Designing a minibinder against a bacterial universal stress protein

The binder covers a surface of this bacterial universal stress protein where an exposed strand edge runs beside a largely hydrophobic patch, formed by a helix, neighbouring strands and the start of the chain. The 91-residue minibinder pairs its fourth strand with that edge and lays its second helix over the patch. All structures and binding outcomes here come from a prediction model, and none has been measured in an experiment.

Target sequence: MFKKILVPLDGSKFSEAVLPQVRSLAQMYQAEVFVLQVTEPLRPSLYPQGVALLEQLVREMRAEANAYTHKMATTLNDQDIRAHAEVVDAVNIANAILSYAEAKGVDLIALSTHGRSGVSRWLLGSTADKVIHGATVPVLLVRPNLSEGGQSGGVA

Starting binder sequence: MEELKKELEERVKEILEKNGYDPSEVKVEVKAEFGDYILSAIIKKGDVRLSADIKKGGIPIVEGENANDEKSIVLFVQLLVIMQTLSKKLR

Computed backbone of the complex, before any changes:
């Protein structure tokens, strides 16, 4: 049924709220999991004289995203789930998620209703809202516990 | 639409019974042609809340709140499968 699950994460504990459900789904259906983080590319037109510094900062941001997604994928693999770490550069995060889902032929997008720019419990994050409206495959959402704060279990 | 609403009600009842849920502990609400949604269901047990919707365009969207135990996760996935099955009848 669900064999390829896309899991967008942004490094925040709020985005990680979906992981318990993803772990159980992947074990139940023996699914592959694609852990995706989208990073912002350079905007050279804003910093023509600082391009070398901006390139270094982007390289560091991408290295952090690679390390984060690899950590998440490794934790899932240690639990016998086939997981892949993916990092994509894009300005429009939701479009990047949707395009990646189509390119990999995923059959489920699983994400938190909130990421690092979390708001009240009653609202959707802007990325989740755009993914819901643009998705061509089922979307599974998990609402994080915003009021409890402070605890992130990672993929455990 | 009344036929799909009735089918959703029946299928939700079936998965609740199959998974050993006590009907007195679970609240179920099913609606058809509600706002921007063609078909929707809400299942509540204690502080666990599962909701499922099929929007115009026929794509299922499911949401879980406090559904981290194995029994709730299984129910959540089964609800997703029901909504996917019914969404094919809307196309």
């Amino acid at each position: 049924m669900f064999k390829k699950i896309l899991v967008p994460l942004d490094g925040s504990k709020f985005s990680e709220a979906v992981l318990p459900q993803v772990r159980s789904l992947a074990q139940m259906y023996q699914a592959e999991v694609f852990v995706l983080q989208v990073t912002e590319p350079l905007r050279p037109s804003l910093y023509p004289q600082g391009v070398a510094l901006l390139e270094q900062l982007v390289r560091e941001m991408r290295a952090e995203a690679n390390a984060y997604t690899h950590k998440m994928a490794t934790t899932l693999n240690d639990q016998d789930i086939r997981a892949h770490a993916e990092v994509v550069d894009a300005v429009n995060i939701a479009n990047a998620i949707l395009s990646y889902a189509e390119a990999k032929g995923v059959d489920l997008i699983a994400l938190s209703t909130h990421g690092r720019s979390g708001v009240s419990r009653w609202l959707l994050g802007s990325t989740a809202d755009k993914v819901i409206h643009g998705a061509t495959v089922p979307v599974l959402l998990v609402r994080p516990n915003l009021s409890e704060g402070g605890q992130s279990g990672g993929v455990a | 639409m009344e036929e799909l609403k009735k089918e959703l009600e029946e299928r939700v009842k079936e998965i609740l019974e199959k998974n050993g849920y006590d009907p007195s502990e679970v609240k179920v609400e099913v609606k058809a042609e509600f706002g921007d949604y063609i078909l929707s269901a809400i299942i509540k047990k204690g502080d666990v809340r599962l909701s499922a919707d099929i929007k115009k365009g026929g794509i299922p969207i499911v949401e879980g709140e406090n559904a981290n135990d194995e029994k709730s996760i299984v129910l959540f996935v089964q609800l997703l499968v029901i909504m996917q099955t019914l969404s094919k009848k809307l196309r």

Each round alters the parent sequence, meaning the best design so far. Substitutions are always in the binder.

Round 1. What does F76->K do in the binder's second helix, where the phenylalanine rests against target L140?

Result: computed binding goes down sharply. The lysine hydrogen bonds to target Q21 but leaves L140. The new bond probably cannot make up for the lost hydrophobic contact and a charge placed near nonpolar surface.

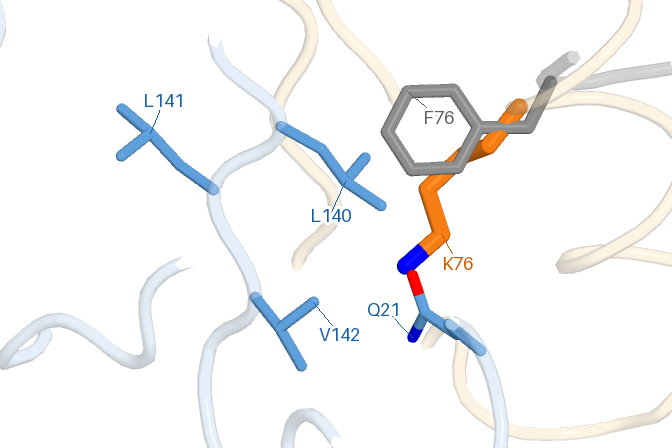
F76->K near target Q21 and L140, with the old side chain gray, the new one orange and target residues blue. Dashes in these pictures mark polar contacts in a single prediction; the text goes by what most predictions agree on, which may be fewer bonds.

Round 2. How does V81->T + Q84->T fare farther along that helix? V81 only grazes target F2 and Y29, and Q84 only grazes target P138.

Result: this is expected to be a much stronger binder, and it becomes the parent sequence. T81 contacts target M1 and hydrogen bonds to Y29, while T84 sits against M1 and F2. Threonine offers both a methyl and a hydroxyl, which seems to suit this partly polar rim, though neither substitution can be credited alone.

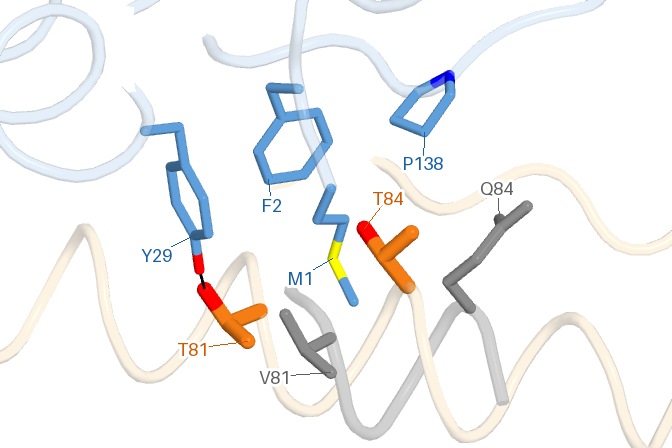
V81->T + Q84->T beside target M1, F2, Y29 and P138.

Round 3. What comes of V77->L, where the valine meets L25 and M28 on the target helix?

Result: computed binding is about the same, and valine stays. Leucine keeps both contacts and reaches target S24, but binder L80 loses touch with target L140, so gain and loss may cancel.

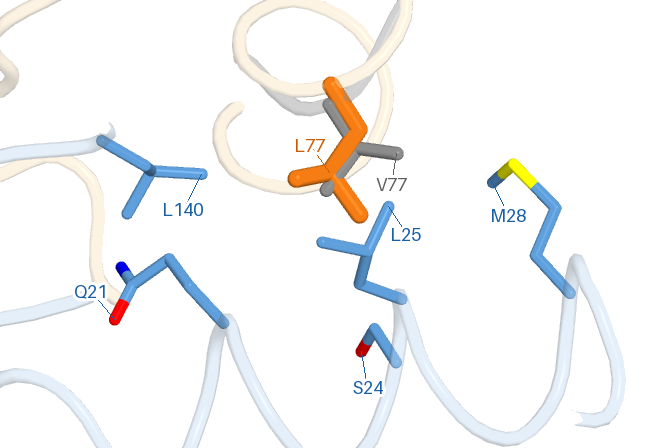
V77->L facing target S24, L25 and M28.

Round 4. What happens with T84->Y, at the threonine lying against target M1 and F2?

Result: the variant is expected to be a far weaker binder. The model cannot place it with confidence, so there are no reliable new contacts to read. The large ring may simply not fit where threonine does.

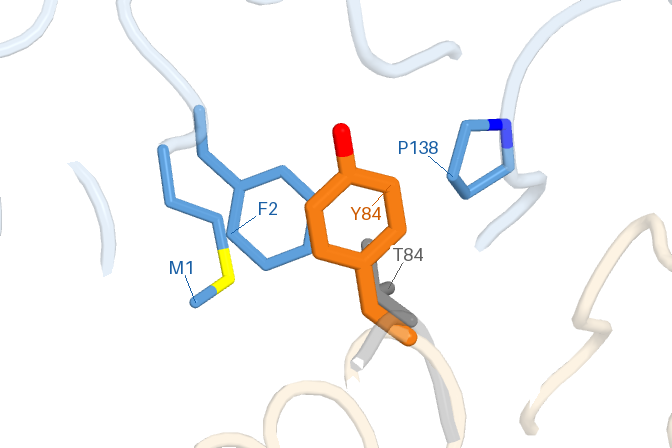
T84->Y near target M1, F2 and P138.

Round 5. What about F76->H? In the current parent sequence, the phenylalanine touches target Q21 as well as L140.

Result: computed binding goes up, and H76 joins the parent sequence. Histidine keeps both contacts and adds hydrogen bonds to target Q21 and the backbone of L141. Lysine also bonded to Q21, so the advantage likely lies in a compact ring that satisfies polar partners while still covering L140.

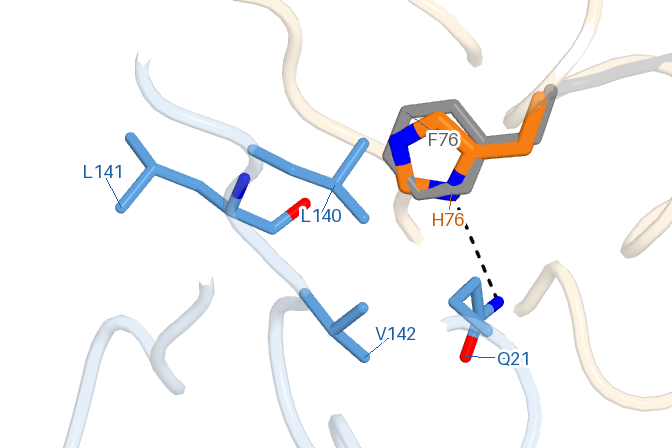
F76->H among target Q21, L140 and L141.

Round 6. How does the pairing strand take P60->M + E63->W? P60 lies against target P138 and forms a backbone hydrogen bond with V139, while E63 touches target L141 and makes a salt bridge with R143.

Result: computed binding falls a long way. M60 keeps the proline's contacts, and W63 meets target W122, L141 and R143, but the salt bridge is gone. Binder H76 also loses its bond to the L141 backbone, and binder K55 its bond to the backbone of target I132. Losing the charge pair is a plausible cause, though the two substitutions are not separated here.

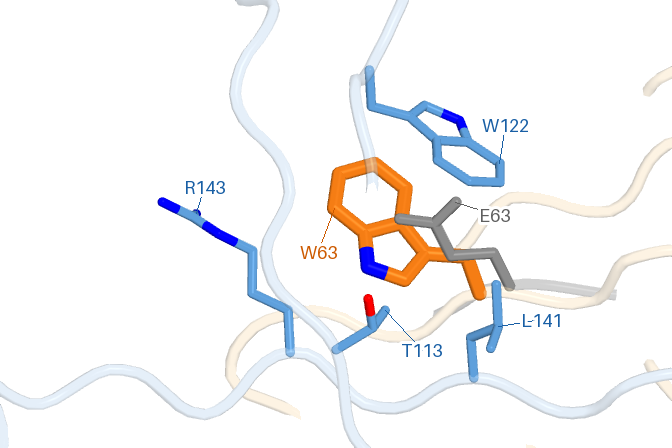
E63->W near target W122, L141 and R143.

Round 7. And P60->A alone, replacing the ring that rests on target P138?

Result: computed binding holds steady, so proline is retained. Alanine gives up P138 but keeps the backbone bond to target V139, suggesting that strand pairing matters more here than the ring.

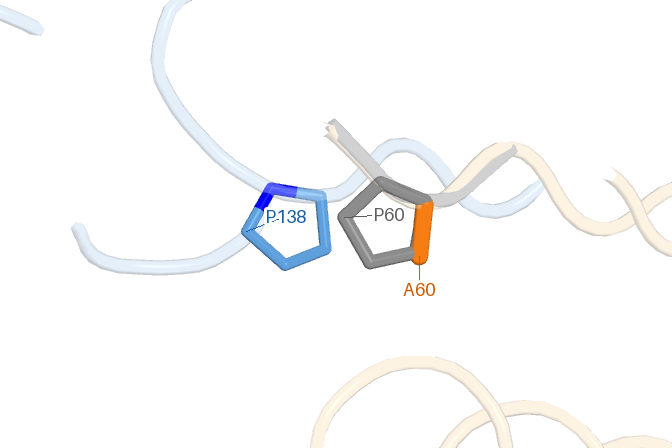
P60->A beside target P138.

Round 8. What follows from V62->Y? This mid-strand valine touches target L140 and forms backbone hydrogen bonds with V139 and L141.

Result: a much weaker binder is expected. Tyrosine preserves those interactions and adds target P138, but binder H76 loses its L140 contact and its hydrogen bond to Q21, and K55 loses its bond to I132. The bulky ring probably crowds the space that strand and helix share over L140.

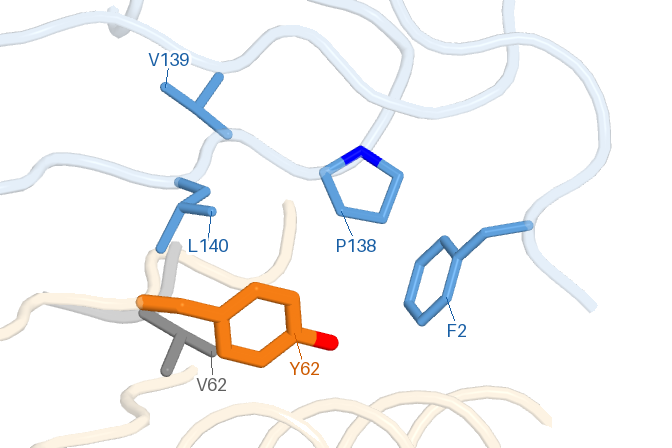
V62->Y with target F2, P138, V139 and L140.

Round 9. What is the effect of G64->A, where the glycine pairs with the backbone of target L141 and R143?

Result: there is little change in computed binding, and glycine remains. The pairing survives, although binder V62 slips off target L140 and binder A67 loses its bond to Q21. A methyl group appears tolerable without adding anything.

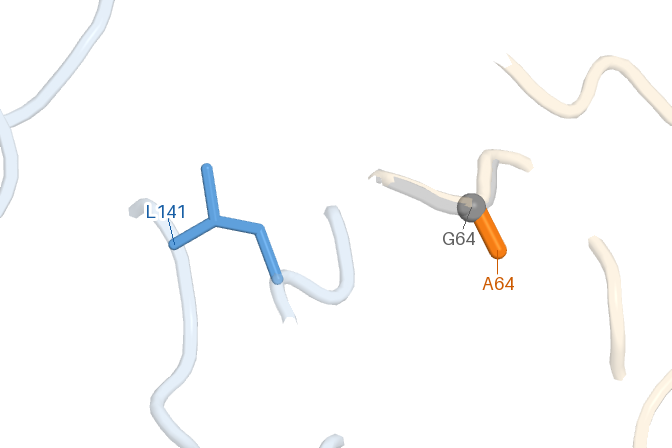
G64->A next to target L141.

Round 10. How does I59->V play out at the start of the strand, where isoleucine leans on target T136?

Result: the variant is expected to bind about as well as the parent sequence, which is kept. Valine touches the target loop from A135 through P138, while binder K55 loses its bond to I132. Touching more residues need not improve a prediction.

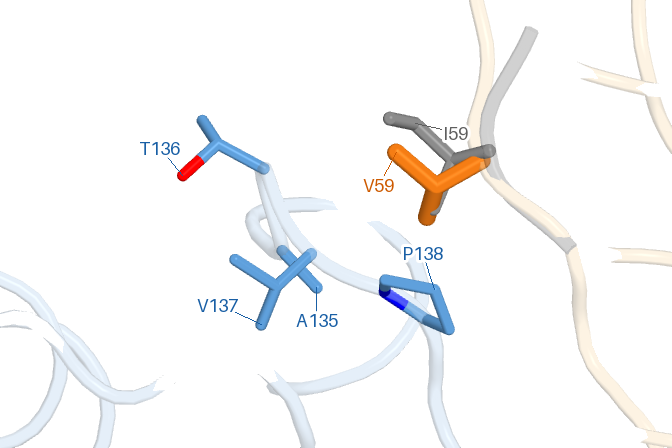
I59->V along the target loop from A135 to P138.

Round 11. What does G64->I + H76->L bring? G64 pairs with target L141 and R143, and H76 contacts Q21 and L140 while hydrogen bonding to Q21 and the L141 backbone.

Result: computed binding drops steeply. I64 stays paired and presses against target Q21 and V142, while L76 keeps only L140. Binder D53 gains a salt bridge with target R116, but E63 loses its own with R143. Crowding at 64 and the missing histidine bonds could each contribute.

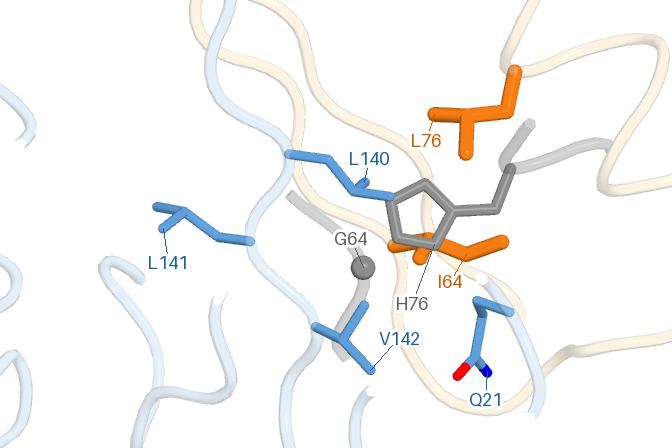
G64->I + H76->L around target Q21, L140, L141 and V142.

Round 12. What about I59->E + V74->A? I59 contacts target T136, and V74, in the helix, just brushes target S24.

Result: computed binding stays roughly level, and neither substitution is adopted. E59 touches T136 and V137, A74 has no lasting target contact, and the K55 bond to I132 disappears. Both positions seem peripheral, unless opposing effects cancel.

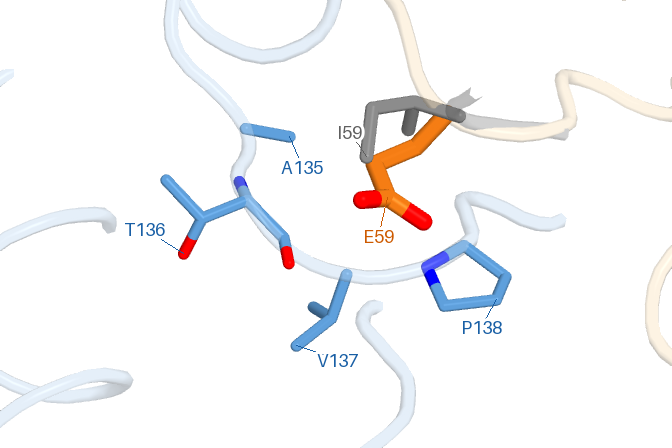
I59->E beside target T136 and V137.

Round 13. What does A67->V do in the loop after the strand, where the alanine's backbone hydrogen bonds to target Q21?

Result: the variant is expected to be neither stronger nor weaker, so alanine stays. Valine makes only glancing contact with Q21, which suggests this loop bond is dispensable.

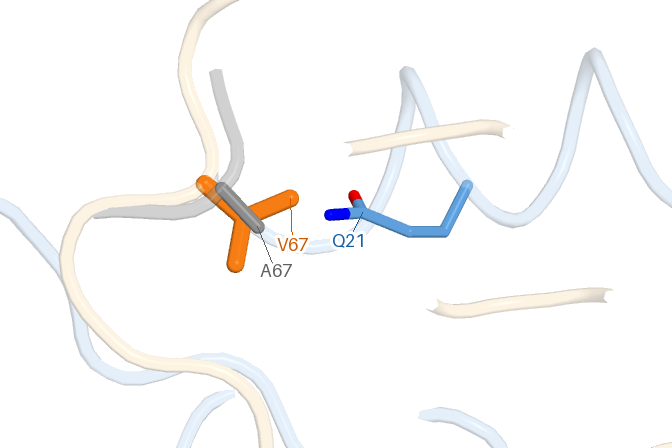
A67->V near target Q21.

Round 14. How does I73->V fare, at the helix position touching target P20 and Q21?

Result: computed binding hardly moves, and the parent sequence stands. Binder I61 loses contact with target V139, but valine still reaches both P20 and Q21, so isoleucine's extra carbon is probably not needed.

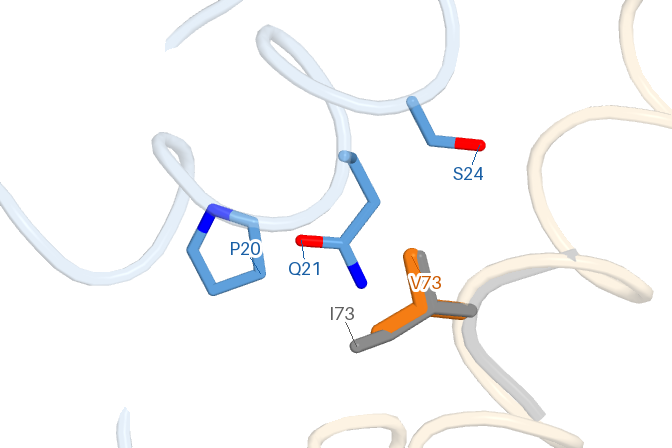
I73->V facing target P20, Q21 and S24.

Round 15. What happens with I59->M, again replacing the isoleucine next to target T136?

Result: computed binding is essentially unchanged, and isoleucine is kept. Methionine spreads over target T136, V137 and P138, while K55 again loses its bond to I132. As with valine and glutamate, the loop seems indifferent to the side chain offered.

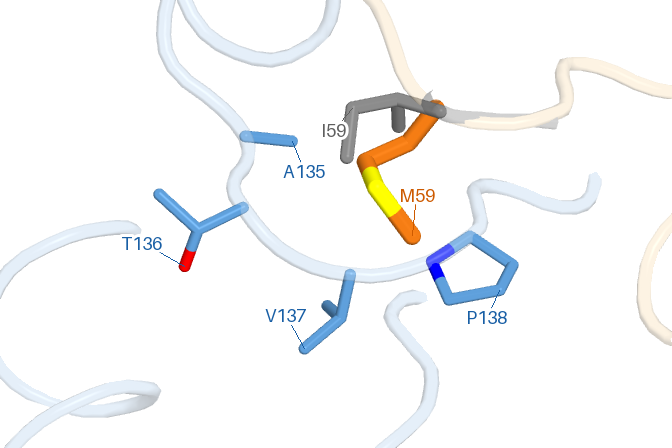
I59->M with target T136, V137 and P138.

The best design overall is the one from round 5, carrying F76->H + V81->T + Q84->T. It is expected to be a much stronger binder than the starting design, and its interface is modelled with confidence.

Final binder sequence: MEELKKELEERVKEILEKNGYDPSEVKVEVKAEFGDYILSAIIKKGDVRLSADIKKGGIPIVEGENANDEKSIVLHVQLLTIMTTLSKKLR

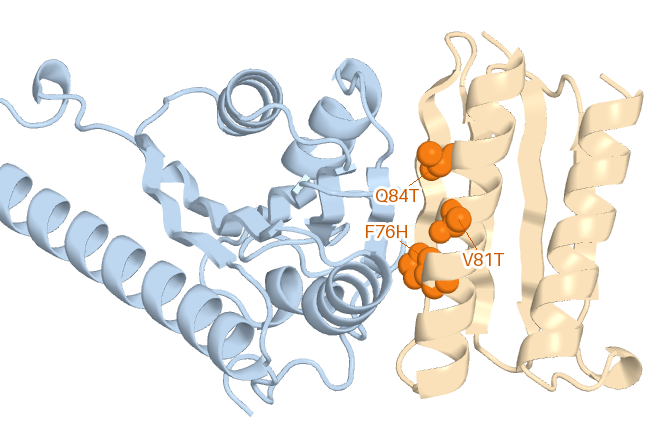
The whole final complex, with the target pale blue, the binder pale orange and the side chains that differ from the start as orange spheres.

The predictions favor a binder whose positions 60, 62 and 64 pair with the backbone of target V139, L141 and R143. They prefer a compact hydrophobic residue at 62 and accept glycine or alanine at 64. Glutamate at 63 appears worth keeping for its salt bridge to R143, though it was never replaced alone.

On the helix, they favor histidine at 76, covering target L140 while hydrogen bonding to Q21 and L141. Aliphatic side chains at 73, 77 and 80 cover the patch that includes target P20, L25, M28 and F2, and the threonine pair at 81 and 84 suits the rim at M1, F2 and Y29. Positions 59 and 67 look permissive. The predictions argue against lysine at 76 and tyrosine at 62 or 84, and against the combinations P60->M + E63->W and G64->I + H76->L, which both cost the R143 salt bridge.